# Editing a nanobody at its interface with toxin YoeB

The target was toxin YoeB from the Parcubacteria group.

Target sequence: MLIIYPSKKFEKSYKQLPKQIKIKAKQKDLIFRENPFDSRLKTHKLKGELKECYAYSVDYSYRVLFHFINRKTVLYLDIGTHRIYQ

Starting nanobody, numbered sequentially along the chain: QVQLQESGGGLVQAGGSLRLSCAAAGRTFSSYAMGWFRQAPGKEREFVGTMLWALNETYYADSVKGRFIISRDNAKNTVYLQMNSLKPEDTAVYYCAATKPRDGPGYPEVYWGQGTQVTVSS

Backbone model:
């Protein structure tokens, strides 16, 4: 099971989420902790300035931006719509 | 492949400072995120801090925030951990790690150094 460290940015963004998205995010977070590459997450590596990072889907619109510190430890960087890639 | 060599550990009194180095050989490590971990006897290895090259950002565990500073020297392919206001609970073997996300599916590539001992006396 993964160890997760939330950044300050992630915490701030999470607090601003709609209630229904918070519920979905908690559900996806549990799946992520068990297997970050579970097909339901659609986890993928990013490019450009975010090339050290990955993202997974909370739903059609919302994503979690994260970085693997190692294979067991993850830094959550941000959560939001695809604008967090910009 | 990257080879990592930590140095700079030792014995220091509480309240003191120490600077660890992690030198990378074999590749320019600008494509790797660099992290520091530590492991005390009988405990799990724990995260200390990481530096993301492309974002030029650093992140720290709460237990060391404000006391430890990660920096880099690109010309020397070296990452540093400046440890200030050291406490006996900082006593551990300190490891550096280099992490590179893969282009394909799956976990990133991760490379570890051999570790360097830091002992903080009361």

All structures and outcomes described here were computed, so every statement about affinity is a prediction and not a measurement.

## Contacts from CDR2 and CDR3

The first variant changed L to Y at position 52, in the binder's CDR2, where leucine rested against H67 and L77 on the target's strands. This edit was expected to reduce affinity relative to the starting design, which remained the baseline, meaning the best design so far. The variant could not be placed reliably on the target, so its contacts were unknown. A rigid aromatic ring may have been too bulky for the space that leucine filled.

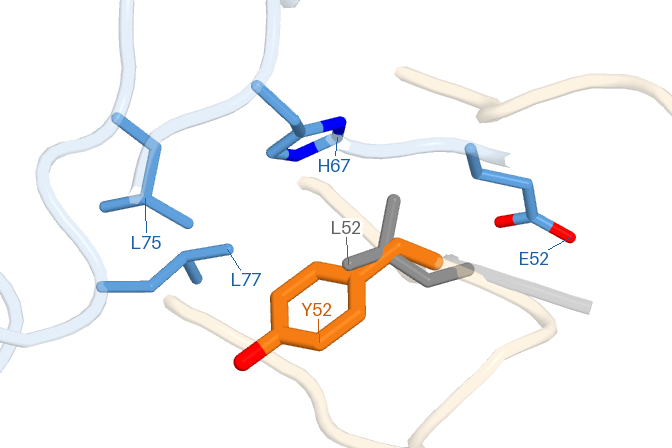
L to Y at binder position 52, with the old side chain in gray, the new one in orange and target E52, H67, L75 and L77 in blue. These views use one predicted model apiece and draw its polar contacts as dashes; the description keeps to bonds found in a majority of the models.

Next came Y to P at position 107, in CDR3. The tyrosine lay against target P36, F37, F68 and R71. Affinity was expected to fall, and the baseline was kept. No dependable binding geometry emerged. Proline offers much less surface to this largely nonpolar patch and also restricts the backbone, and either effect could have contributed.

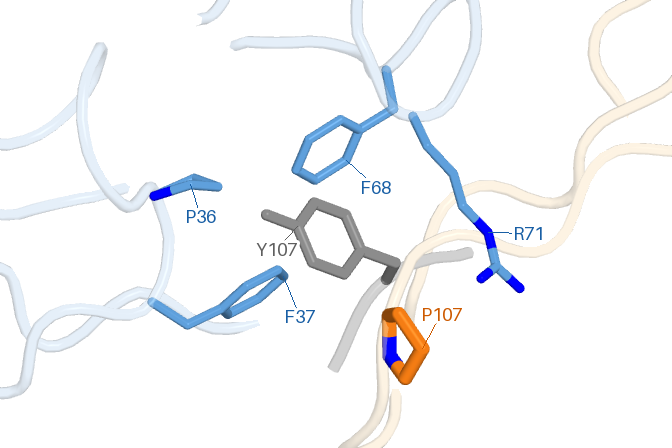
Y to P at binder position 107, with the variant laid onto the earlier pose beside target P36, F37, F68 and R71.

The third variant combined A to G at position 54 in CDR2 with G to S at positions 104 and 106 in CDR3. Binder A54 touched target K51 and made a backbone hydrogen bond to target E52. Binder G104 had no consistent partner, while G106 only grazed target F37 and Y54. Together the edits were expected to reduce affinity, and the variant was dropped. Its placement was uncertain. Adding or removing glycine alters the shapes a loop can adopt, but the loss could not be assigned to one edit from this variant alone.

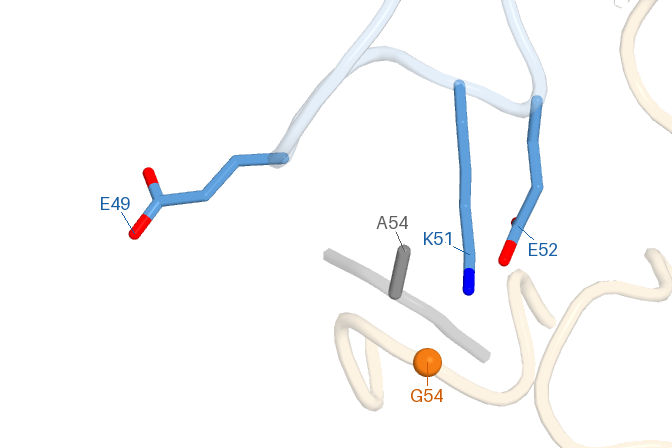
A to G at binder position 54, with the variant laid onto the earlier pose near target E49, K51 and E52.

In CDR2, W to Q at position 53 replaced a tryptophan whose only contact was a backbone hydrogen bond to target E52. The edit was expected to enhance affinity, and this variant became the baseline. Glutamine kept the same bond and added no contact, so the contacts did not explain the gain. Possibly a smaller, polar side chain was easier to accommodate near the target's charged loop than a large ring with no packing partner on the target.

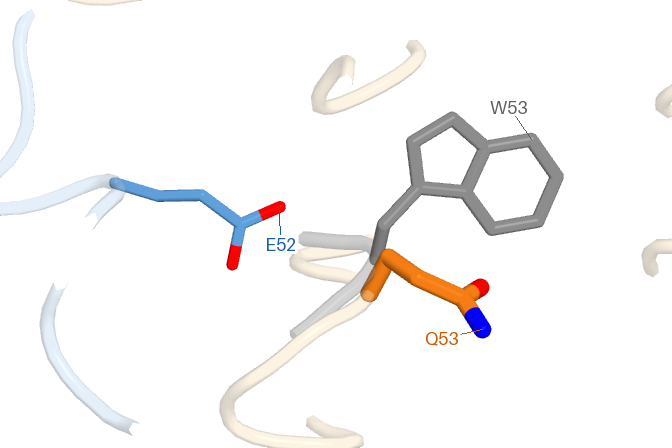
W to Q at binder position 53, next to target E52.

With binder Q53 carried forward, the following variant changed L to V at position 52, where leucine still met target H67 and L77. A reduction in affinity was expected, so leucine stayed. Valine held on to target H67 but no longer reached L77. Elsewhere, binder T50 gained contact with target I69 and binder L55 with target L77, while binder A54 lost its packing against target E49 and K51. The shorter side chain seemed to make CDR2 settle differently, with the new contacts failing to repay those lost.

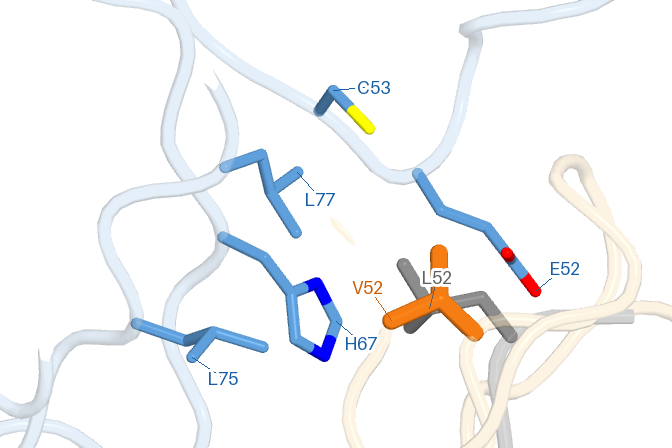
L to V at binder position 52, among target E52, C53, H67, L75 and L77.

Three edits then came together: T to G at position 28, A to N at position 54 and Y to L at position 107. Binder T28, in CDR1, made no lasting contact. Binder A54 sat against target E49 and K51 with its backbone bonded to target E52, and binder Y107 covered target P36, F37, F68 and R71. The set was expected to reduce affinity greatly and was discarded. There was no trustworthy model of the complex. Positions 54 and 107 were the likelier sources of the loss because both touched the target, although their effects could not be separated.

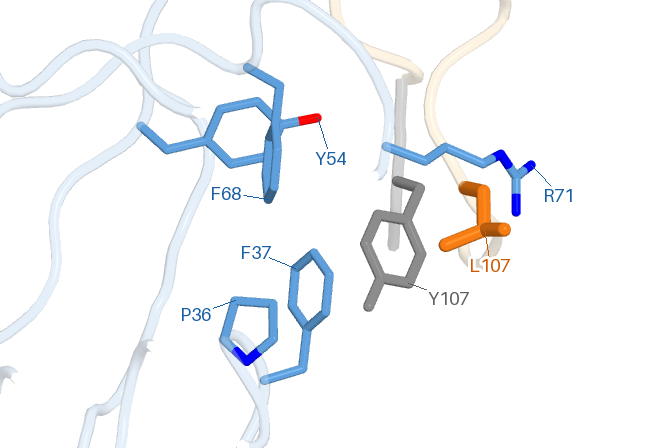
Y to L at binder position 107, with the variant laid onto the earlier pose beside target P36, F37, Y54, F68 and R71.

Another variant joined L to I at position 52, T to S at position 99 and Y to N at position 107. In the baseline, binder L52 contacted target H67 and L77, binder T99 in CDR3 brushed target H67, F68 and I69, and binder Y107 occupied the patch around target F37 and F68. Here a large reduction in affinity was expected, and the baseline stood. The binding geometry was unresolved. Small, polar asparagine was plausibly a poor substitute for a ring among aromatic neighbors, but the other edits may have shared the blame.

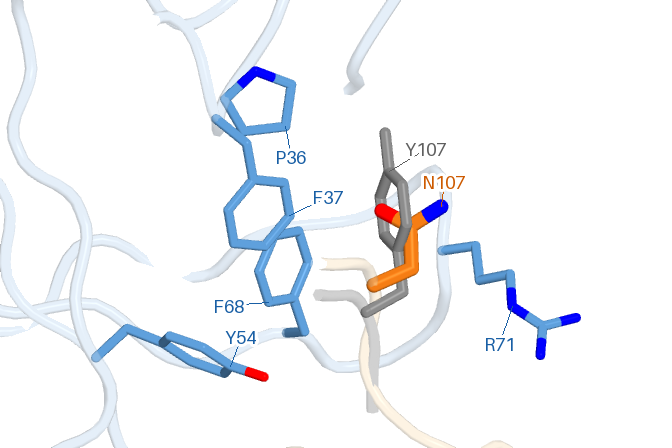
Y to N at binder position 107, with target P36, F37, Y54, F68 and R71.

## Glycines and prolines in the binding loops

G to S at position 104 was then made alone, at a CDR3 glycine with no regular target partner. It was expected to leave affinity about the same and was not carried forward. The serine found no steady partner either, which probably explained why its hydroxyl made little difference in this version of the loop.

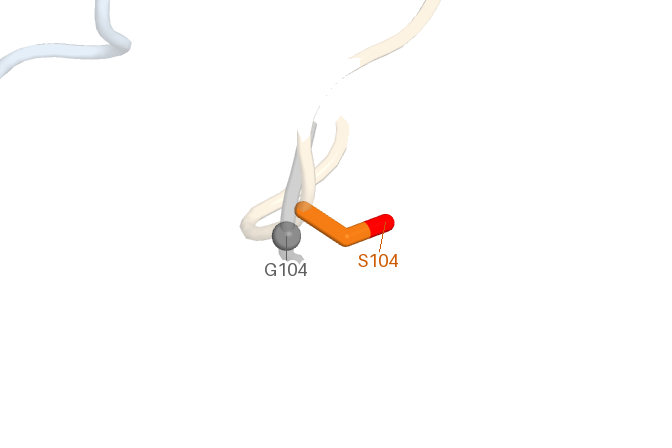
G to S at binder position 104, with no target residue close enough to be drawn.

A to G at position 54 was also made alone, removing the methyl group from a residue that touched target E49 and K51 and bonded through its backbone to target E52. This edit was expected to reduce affinity sharply, and alanine was retained. Glycine made no stable contact, the binder shifted on the target, and framework residue F37 of the binder lost contact with target N70. The methyl group probably both supplied packing and steadied the backbone. Even a backbone hydrogen bond can depend on the side chain attached.

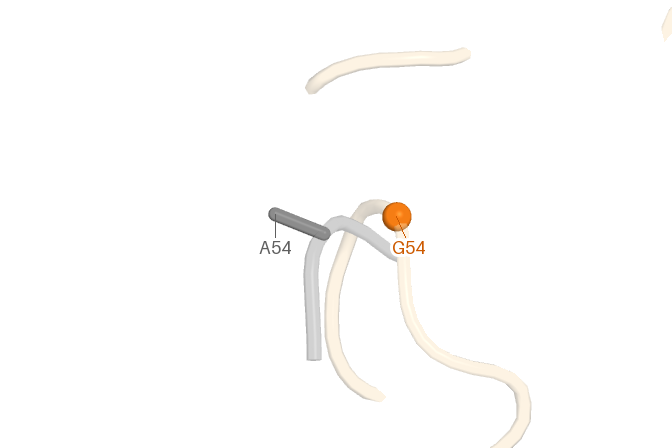
A to G at binder position 54, with the old binder laid onto the new pose and no target residue near enough to be drawn.

In CDR3, one variant changed P to F at position 101, R to L at position 102 and P to L at position 108. Binder P101 nestled against target K45, E52 and Y54, binder R102 skimmed target K45 and Y54, and binder P108 leaned on target F68. Affinity was expected to drop steeply, so none of these edits was kept. No convincing placement was found. The prolines may have held CDR3 in shape as well as providing compact contact surfaces, though no edit was tested separately.

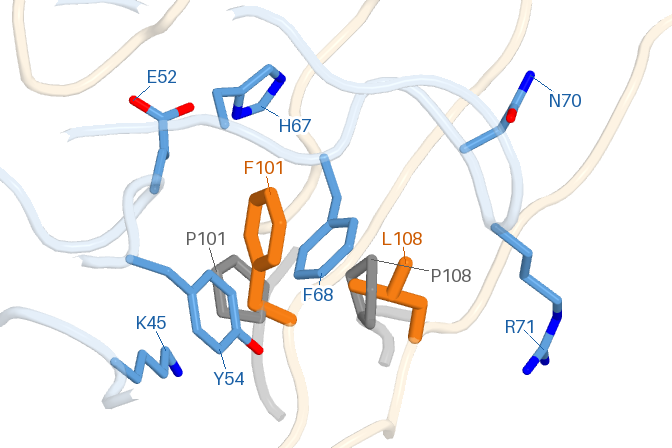
P to F at binder position 101 and P to L at position 108, with target K45, E52, Y54, H67, F68, N70 and R71.

## CDR1 and the neighboring loops

A to H at position 33 altered a CDR1 residue that only lightly touched target E52 and H67. The edit was expected to reduce affinity greatly, leaving the baseline as it was. Histidine's contacts could not be established with confidence. Its ring may have crowded the interface, since a light contact does not necessarily mean there is room to spare.

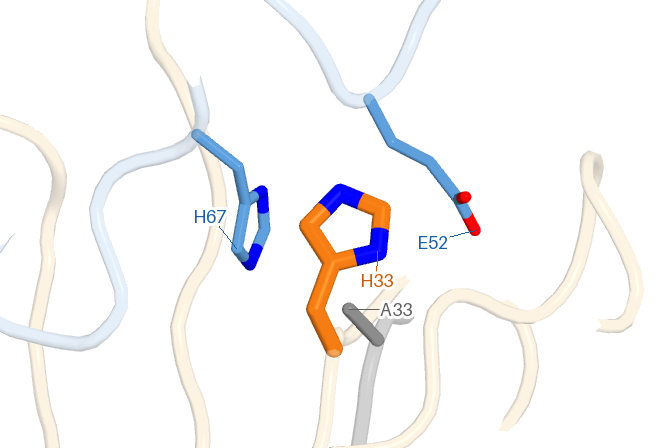
A to H at binder position 33, beside target E52 and H67.

The next variant carried only L to I at position 52, the CDR2 site facing target H67 and L77. Reduced affinity was expected, and leucine was kept. Isoleucine preserved both contacts and also reached target E52, but binder A54 lost its packing against target E49. Branching close to the backbone, a feature shared with valine, may have nudged CDR2 out of its preferred fit. Taken with the tyrosine variant, these results suggested that this site depended on shape as well as nonpolar character.

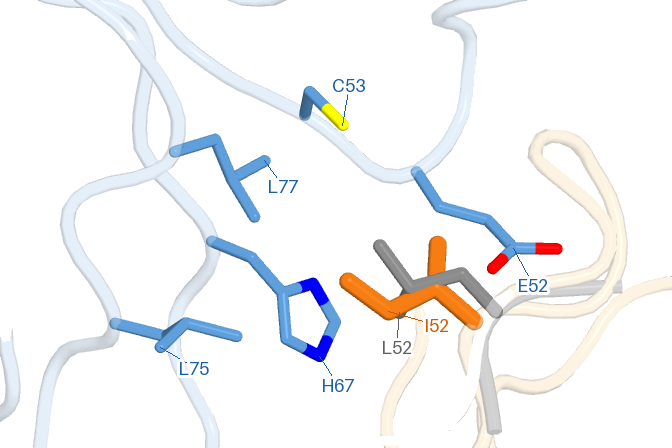
L to I at binder position 52, among target E52, C53, H67, L75 and L77.

P to S at position 105 replaced a CDR3 proline that had no persistent contact with the target. This edit was expected to enhance affinity, and it joined Q53 in the new baseline. Serine had no persistent contact either, so no direct interaction accounted for the result. Releasing proline's backbone constraint may have helped neighboring residues settle against the target.

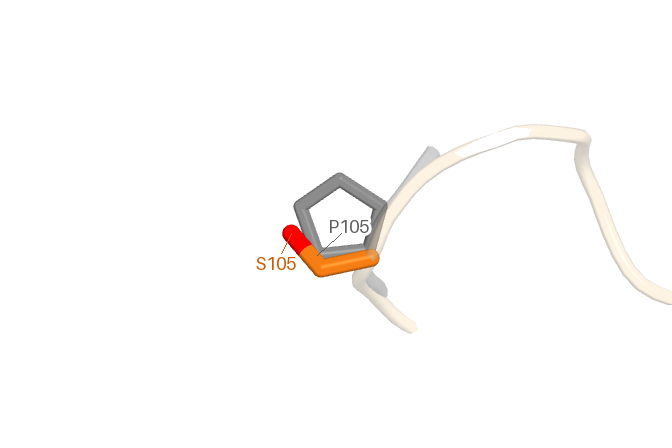
P to S at binder position 105, with no target residue close enough to be drawn.

On that baseline came A to S at position 33, where alanine still just reached target E52 and H67. No appreciable change in affinity was expected, and the variant was set aside. Serine did form a hydrogen bond to target E52. It was apparently small enough to fit, but the bond may have only repaid the cost of stripping water from the two polar groups.

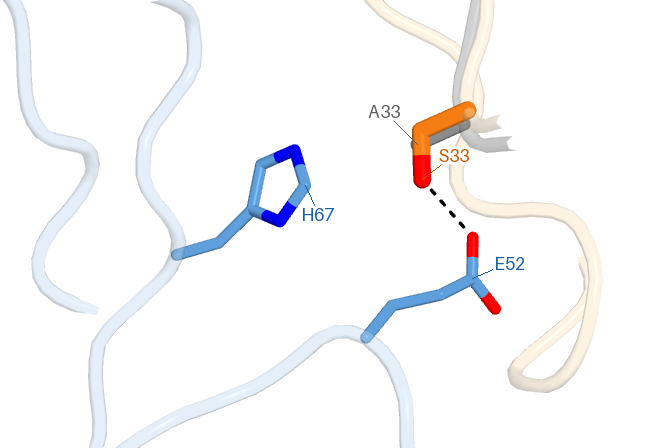
A to S at binder position 33, beside target E52 and H67.

A to S at position 33 was then combined with G to S at positions 104 and 106. Binder A33 lightly touched target E52 and H67, binder G104 by now grazed target K45, and binder G106 made a backbone hydrogen bond to target Y54. The combination was expected to enhance affinity, and all three serines entered the baseline.

Binder S33 bonded to target E52, while binder S104 rested on target H44 and formed a hydrogen bond to the backbone of target K45. Binder S106 kept the bond to target Y54, and binder L55 gained a hydrogen bond between its backbone and that of target E49. No single edit could take the credit: S33 alone had been neutral, S104 had been neutral while position 105 was still proline, and S106 was never tried alone. The serines may have worked together to seat the binder against the target's polar loop.

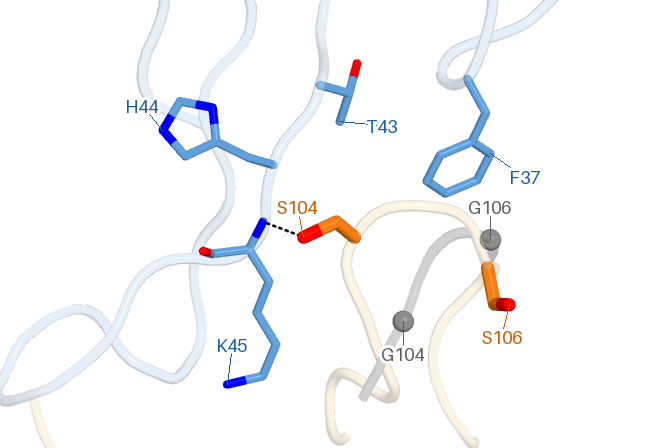
G to S at binder positions 104 and 106, with the old binder laid onto the new pose near target F37, T43, H44 and K45.

## CDR2 against the target's strands

Y to R at position 59 exchanged a CDR2 tyrosine that lay across target S7, L75 and L77. The edit was expected to reduce affinity and was not adopted. Arginine touched target Y5 and L75 and bonded to the backbone of target P6. Binder L52 regained contact with target L77 but lost the contact it had by then with target E52. Binder A54 parted from target K51, and binder L55 lost its backbone bond to target E49. A flat ring probably suited the target's leucines better than a flexible, charged chain, whose new bond came with losses elsewhere in CDR2.

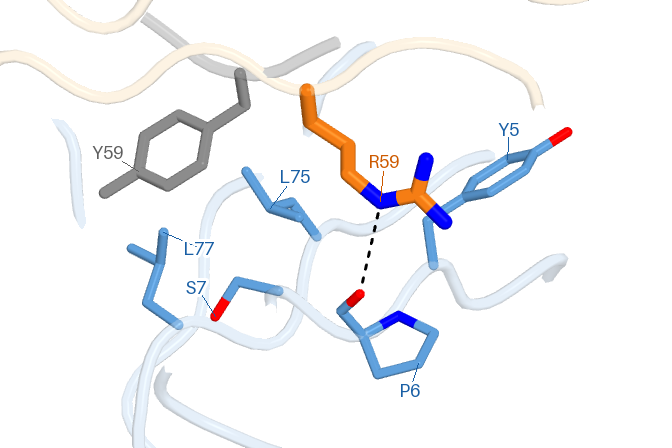
Y to R at binder position 59, with target Y5, P6, S7, L75 and L77.

## The whole interface

The best design carried A to S at position 33, W to Q at position 53, G to S at positions 104 and 106, and P to S at position 105. Together these edits were expected to enhance affinity greatly over the starting design, and the interface was modelled with confidence.

Final sequence: QVQLQESGGGLVQAGGSLRLSCAAAGRTFSSYSMGWFRQAPGKEREFVGTMLQALNETYYADSVKGRFIISRDNAKNTVYLQMNSLKPEDTAVYYCAATKPRDSSSYPEVYWGQGTQVTVSS

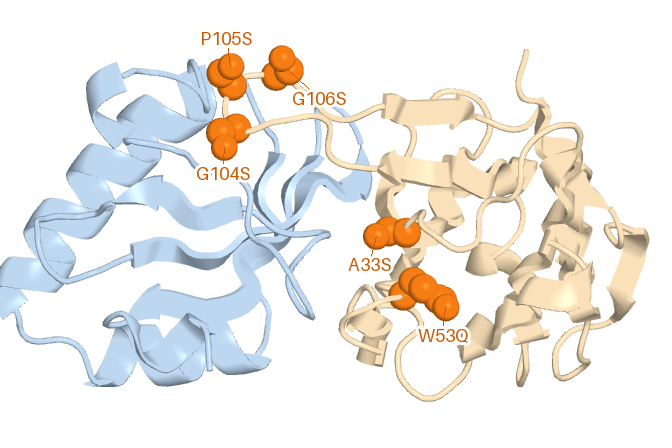
The whole final complex, with the target in pale blue, the binder in pale orange and the side chains that differ from the start as orange spheres.

The predictions favored a binder that covered the target's strands and nearby nonpolar patch with well-matched side chains. That meant leucine at position 52 against target H67, tyrosine at 59 over target L75 and L77, and tyrosine at 107 against target P36, F37, F68 and R71. Binder P101 and P108 added compact packing. Binder F37, F47, V110 and W112 lined the surface around target I69 and N70, although they were never edited.

Along the target's polar stretch from H44 to Y54, the predictions favored small residues and well-placed backbone hydrogen bonds: alanine at binder position 54 and, as a group, serines at 33, 104 and 106. They also preferred glutamine to tryptophan at 53 and serine to proline at 105, where the side chains did not pack against the target. They disfavored histidine at 33, glycine at 54, arginine at 59, and tyrosine, valine or isoleucine at 52, along with every variant that gave up the aromatic ring at 107.